The target is a bacterial cyclophilin-like domain-containing protein, and its partner is a 66-residue minibinder.

Target sequence: MDIRFIFDDKTVSATLENNEITRDFIEQLPLTFALEDYAQTEKIAYLPRKLITTNAPKGSKGMRGDISYYAPWGNLVVFYKDFGFANGLIHLGEINEGLERFTRGGNLTVTIEVAE

Starting binder: MTPREEAQQIVDDVKEDLEAGRISAQEGIRRLRRAKRILLGSGEESEEASSLLRYIMHFIYHLERQ

Modelled complex:
Amino acid sequence: MDIRFIFDDKTVSATLENNEITRDFIEQLPLTFALEDYAQTEKIAYLPRKLITTNAPKGSKGMRGDISYYAPWGNLVVFYKDFGFANGLIHLGEINEGLERFTRGGNLTVTIEVAE
Amino acid sequence: MTPREEAQQIVDDVKEDLEAGRISAQEGIRRLRRAKRILLGSGEESEEASSLLRYIMHFIYHLERQ
């Protein structure tokens, strides 16, 4: 299941897992917001609506290139460096190519939408 | 009480005190930074410790946006 991140100068493709949680995420697309830098390891944004995570695994490792959802605070995460394990961190998918676009400082305005 | 349990107690108390209006966001951040120091000073590298660390850091981030 493919999505894309549309920046002002570039489009970055990503592949999502195919499960109940990722389908719930897809239902909110398209989304436009600022991705904010967090801890120089990831970019985050709060979703307008928390995902339904009833059947999610307890947690996961945040690895470079991952797209995740952090359930305790309701935010989307794109990791551009490894973090490690956290309860409530839910793997959604991964960036295919162009991960470096997420490493720029400051806020990154992006539109996320389903790719065909 | 282990260091991780102590840090968790601080987190829980901060949540309660903020909800009740007893402390400011800035005071919450100061307490959460202390919880972070306690947790990191323990040297514990368990999944429980890394999970609590992430929670604390995002809590601080959330309060900083207030």

The binder lays its third helix across a site formed mostly by strands. At one end, binder Glu47, Ser50 and Ser51 meet the target's Phe85 to Asn87 stretch. In the middle, binder Arg54 forms a salt bridge with target Glu42 amid aromatic rings, while binder Tyr55, His58, Phe59 and His62 gather around target Trp73. At the far end, binder Tyr61 and Arg65 engage target Glu36.

All structures and effects here come from computation, and none has been measured experimentally. Each step makes one or more swaps in the best binder so far, the incumbent, and is judged against it.

What does Y61N do, near the end of the third helix?

Result: Predicted binding is weaker. Tyr61 hydrogen-bonds to target Glu36 and rests against Tyr38 and Ile44. The asparagine variant cannot be placed reliably, but so short a side chain probably covers less of that surface.

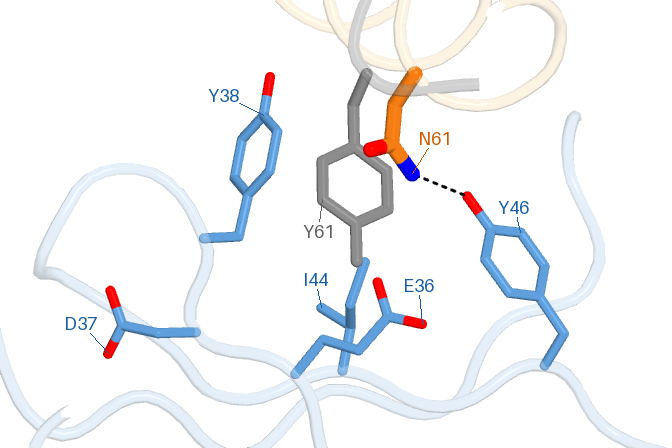
Y61N beside target Glu36, Tyr38 and Ile44, with the old side chain gray, the new one orange and target residues blue. Throughout, dashed lines are the polar contacts of just the one model drawn; only those that persist from model to model count as bonds in the text.

How does the charge reversal R54E fare?

Result: It makes predicted binding much weaker, with no dependable pose. Arg54 pairs with target Glu42 and lies against Tyr70, Phe79, Phe83 and Ala86. Glutamate would plausibly bury a negative charge beside another.

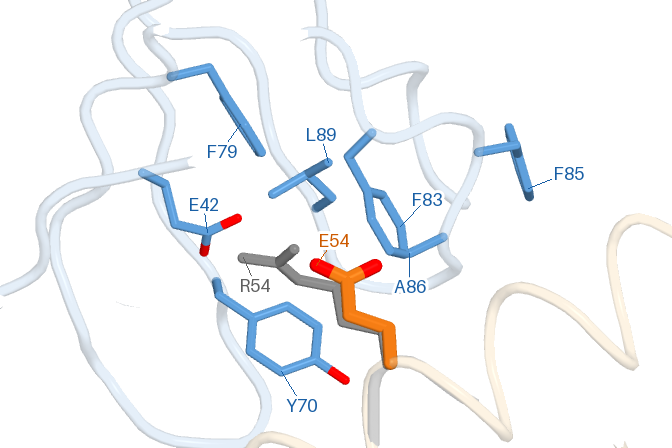
R54E, laid onto the earlier design's pose, with target Glu42, Tyr70 and Phe83.

What happens when Y55E and R65Y come together?

Result: Predicted binding is far weaker. Tyr55 leans on target Pro72 and Trp73, and Arg65 makes a salt bridge with Glu36. The variant's position is uncertain, and either swap could be responsible.

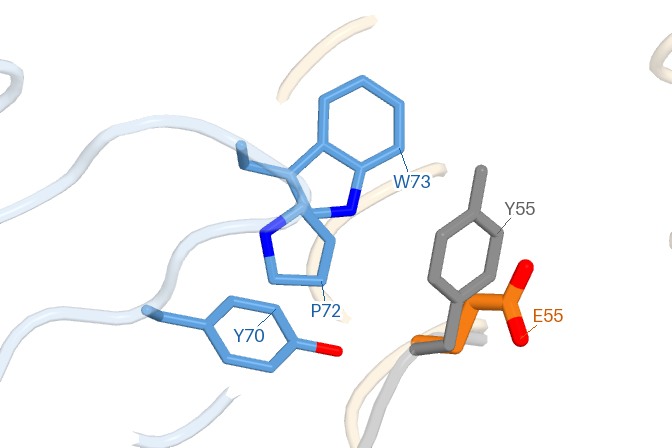
Y55E with target Tyr70, Pro72 and Trp73.

Does F59V, a smaller hydrophobic residue, make a difference?

Result: Much weaker binding is predicted, and no convincing complex emerges. Phe59 sits against the target's loop residue Trp73, a broad ring that valine is probably too short to cover.

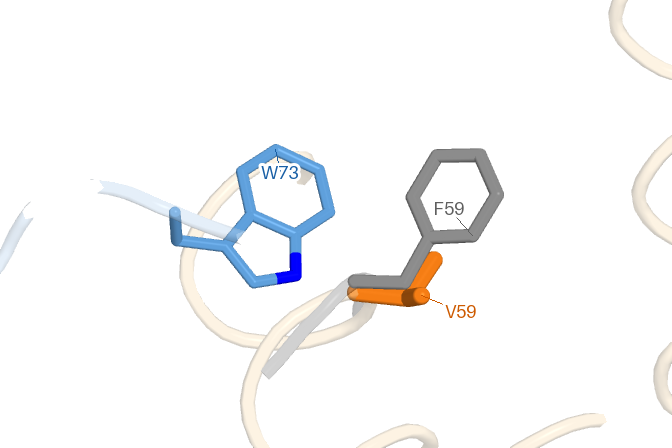
F59V next to target Trp73.

What about a larger ring, Y61W?

Result: Predicted binding is stronger, and this becomes the incumbent. Tryptophan keeps the hydrogen bond to target Glu36 and the contact with Tyr38 and Ile44, while extending to Tyr46. Its wider surface likely helps, though the neighbors adjust too. Binder His58 trades a backbone hydrogen bond with target Tyr38 for a bond to Glu42, and binder His62 bonds to target Tyr46, which Arg65 leaves.

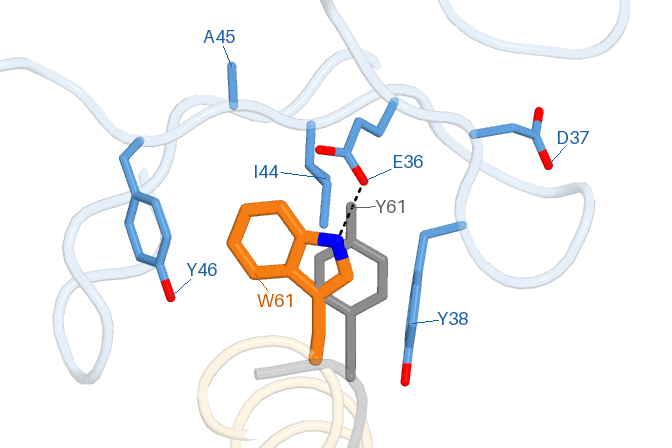
Y61W with target Glu36, Tyr38, Ile44 and Tyr46.

With Trp61 in place, how does E47L do at the helix's other end?

Result: The prediction is for far weaker binding, without a trustworthy pose. Glu47 lies against target Phe85, which might seem a natural partner for leucine. That contact does not explain the loss.

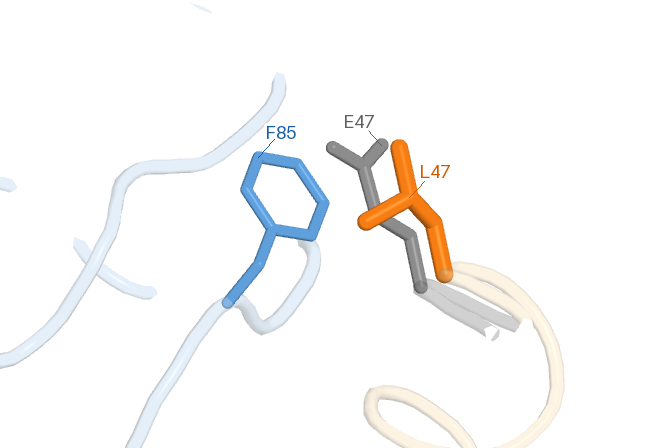
E47L beside target Phe85.

What follows from the longer polar side chain of S51Q?

Result: Predicted binding becomes much weaker. Ser51 nestles against target Ala86 and Asn87 and hydrogen-bonds to the latter's backbone. The variant's placement is unreliable, but glutamine may be too long for so close an approach.

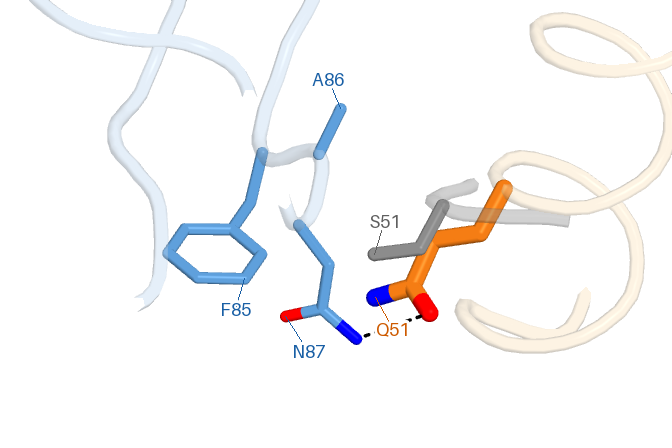
S51Q with target Phe85, Ala86 and Asn87.

How does the hydrophobic pair R54V and H58L perform?

Result: Binding is predicted to be far weaker. Val54 still touches target Tyr70, Phe83 and Ala86, but gives up Phe79 and the Glu42 salt bridge. Leu58 meets target Tyr38, Tyr70 and Trp73, yet cannot make histidine's hydrogen bonds to Glu42 and Asn75. Binder Tyr55 also loses its backbone bond to target Tyr70. Leaving Glu42 without either partner may be costly, though the swaps cannot be separated.

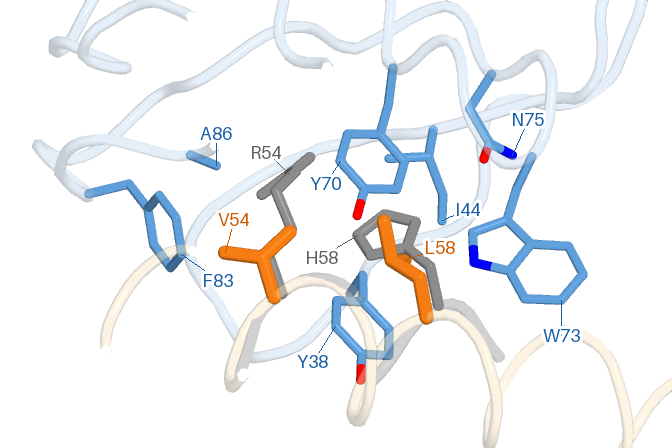
R54V and H58L with target Tyr38, Tyr70, Trp73 and Phe83.

What do S51H and F59W do together?

Result: They give much weaker predicted binding and no credible pose. Both add bulk, against target Ala86 and Asn87 in one case and Trp73 in the other. Crowding at 51 would fit the glutamine result, but Trp59 may contribute.

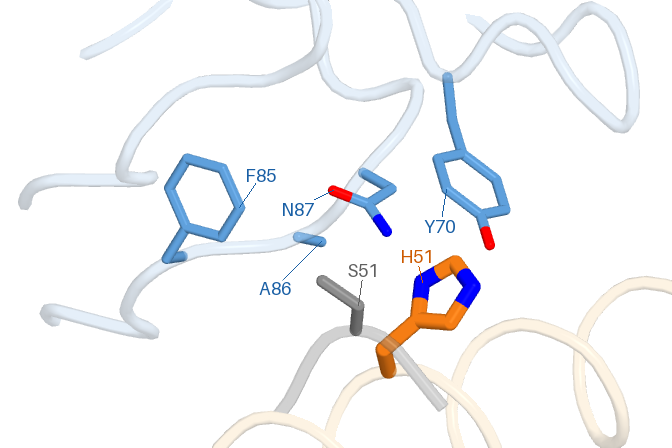
S51H with target Phe85, Ala86 and Asn87.

And S50W, from a small side chain to the largest?

Result: Predicted binding is far weaker. Ser50 hydrogen-bonds to the backbone of target Phe85. Tryptophan lacks the hydroxyl and may not fit, although the modelled complex is too uncertain to show this.

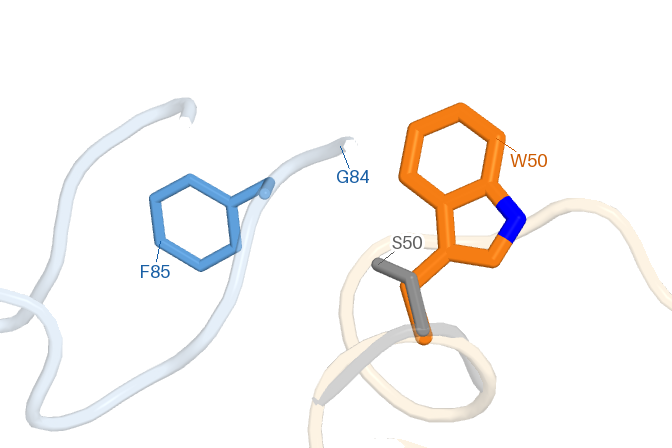
S50W near target Gly84 and Phe85.

What comes of R54K together with W61Y?

Result: Much weaker binding is expected, and the binder finds no reliable placement. Restoring Tyr61 presumably surrenders tryptophan's reach to target Tyr46. Lysine keeps the charge facing Glu42 but lacks arginine's flat end, which suits aromatic neighbors; its share of the loss is unknown.

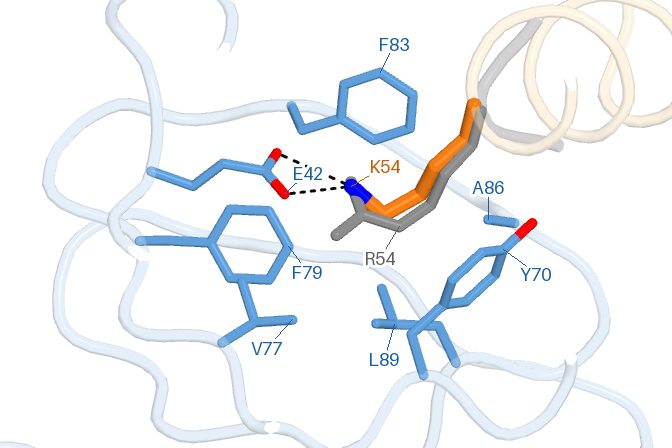
R54K with target Glu42, Tyr70, Phe79 and Phe83.

How does the binder respond to Y55R with W61M?

Result: Predicted binding turns far weaker, with the pose in doubt. Rings disappear from beside target Pro72 and Trp73 and from the Tyr38, Ile44 and Tyr46 patch. Methionine also cannot replace tryptophan's hydrogen bond to Glu36. This step alone cannot apportion the loss.

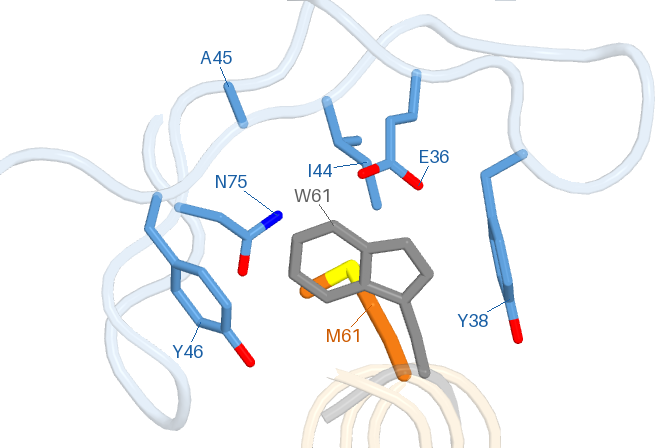
W61M, laid onto the earlier design's pose, with target Glu36, Tyr38, Ile44 and Tyr46.

What does R54L do by itself?

Result: Stronger binding is predicted, so Leu54 joins Trp61 in the incumbent. Leucine loses the salt bridge to target Glu42 and the contact with Phe79, but keeps Tyr70, Phe83 and Ala86 and reaches Leu89. Binder Trp61 shifts some packing from target Glu36 to Asn75. A good hydrophobic fit in this pocket apparently outweighs the charge pair.

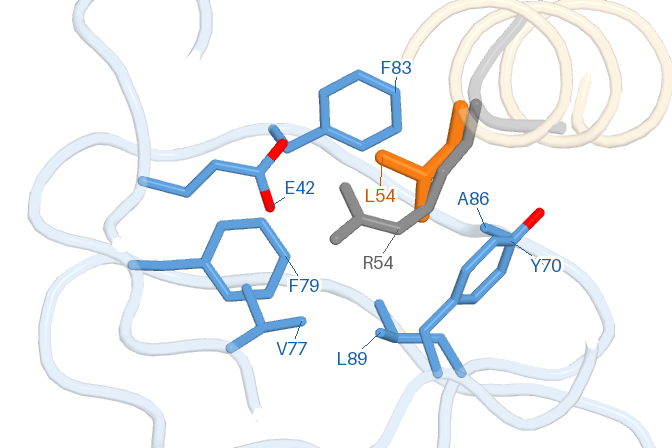
R54L with target Glu42, Tyr70, Phe83 and Leu89.

What if A25R, in the second helix, accompanies L54Y?

Result: Predicted binding is stronger, and both swaps carry forward. Tyr54 keeps leucine's partners, adds target Phe79 and hydrogen-bonds to Glu42, serving both the oily and polar parts of the pocket. Binder His58 loses contact with target Trp73. Position 25 has no lasting target contact before or after, so tyrosine is the likelier cause, though it is not tested alone.

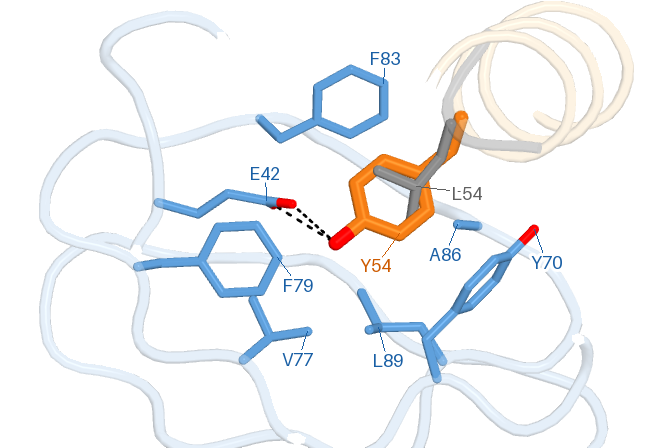
L54Y with target Glu42, Tyr70, Phe79, Phe83 and Leu89.

How does Y54I compare?

Result: It leaves predicted binding much weaker. Isoleucine retains target Tyr70, Phe83 and Ala86 but loses Glu42, Phe79 and Leu89. New contacts from binder His58 to target Trp73 and from Arg65 to Tyr46 do not compensate. Like valine, isoleucine branches close to the backbone and misses Leu89, suggesting that shape matters as well as hydrophobicity.

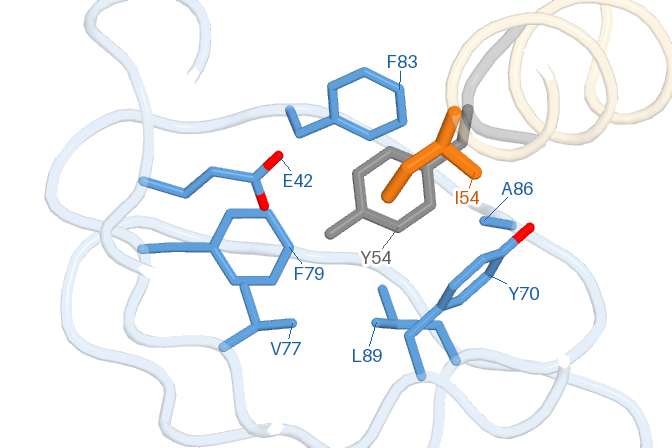
Y54I with target Glu42, Tyr70, Phe79 and Leu89.

What is the effect of Y55R paired with R65H?

Result: Predicted binding is stronger, and both swaps are kept. His65 replaces the salt bridge to target Glu36 with a hydrogen bond and lies against Tyr46. Arg55 only grazes Tyr70, abandoning the backbone bond there and the contact with Pro72 and Trp73. Elsewhere, binder Ser51 exchanges packing for a further hydrogen bond with target Asn87, Met57 reaches Phe83, and His58 meets Tyr38. Neither swap can claim the gain alone. Since Arg55 is tolerated here, W61M becomes the likelier cause of the earlier pair's loss, although the background differs.

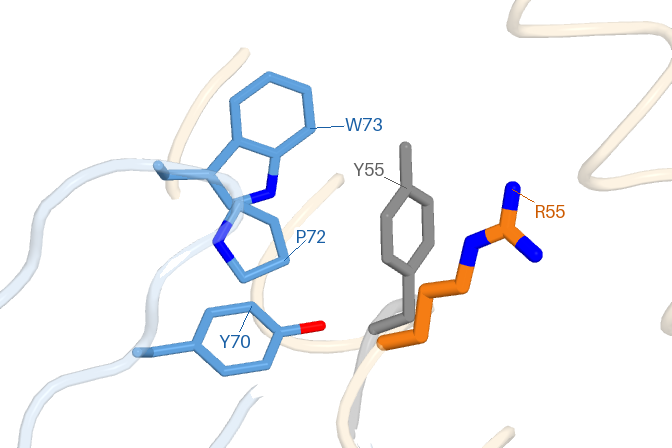
Y55R with target Tyr70, Pro72 and Trp73.

This incumbent is the best design overall. It carries A25R, R54Y, Y55R, Y61W and R65H, has a confidently modelled interface, and is predicted to bind far more strongly than the start.

Final binder: MTPREEAQQIVDDVKEDLEAGRISRQEGIRRLRRAKRILLGSGEESEEASSLLYRIMHFIWHLEHQ

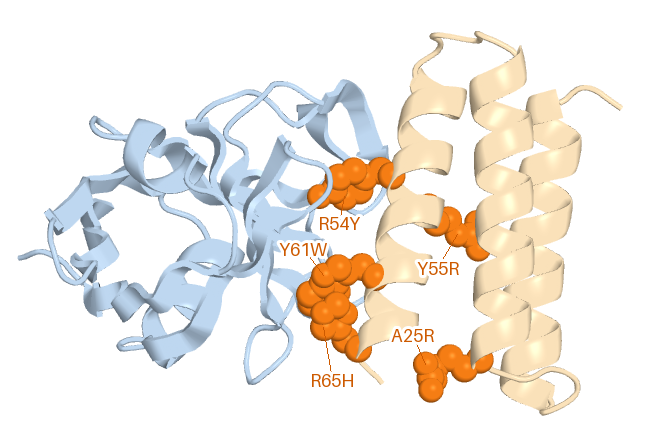
The final complex, with the target pale blue, the binder pale orange and side chains that differ from the start as orange spheres.

What, then, does this target want? The predictions favor aromatic anchors that also hydrogen-bond. Binder position 54 does best, alongside Arg25, with tyrosine, which fills the target's Tyr70, Phe79, Phe83 and Leu89 pocket and reaches Glu42. Leucine also serves, while glutamate and isoleucine are disfavored. Position 61 prefers tryptophan, spanning target Tyr38, Ile44 and Tyr46 and bonding to Glu36; shrinking it is best avoided.

Around these anchors, the predictions favor small serines at 50 and 51 by the target's Phe85 to Asn87 backbone, Glu47 over leucine, and Phe59 against target Trp73. Binder histidines at 58, 62 and 65 supply hydrogen bonds to target Glu42, Tyr46 and Glu36 respectively, though none is tested alone. Neither a ring at 55 nor the original salt bridges appears essential, whereas added bulk at 50 or 51 comes with much weaker predicted binding.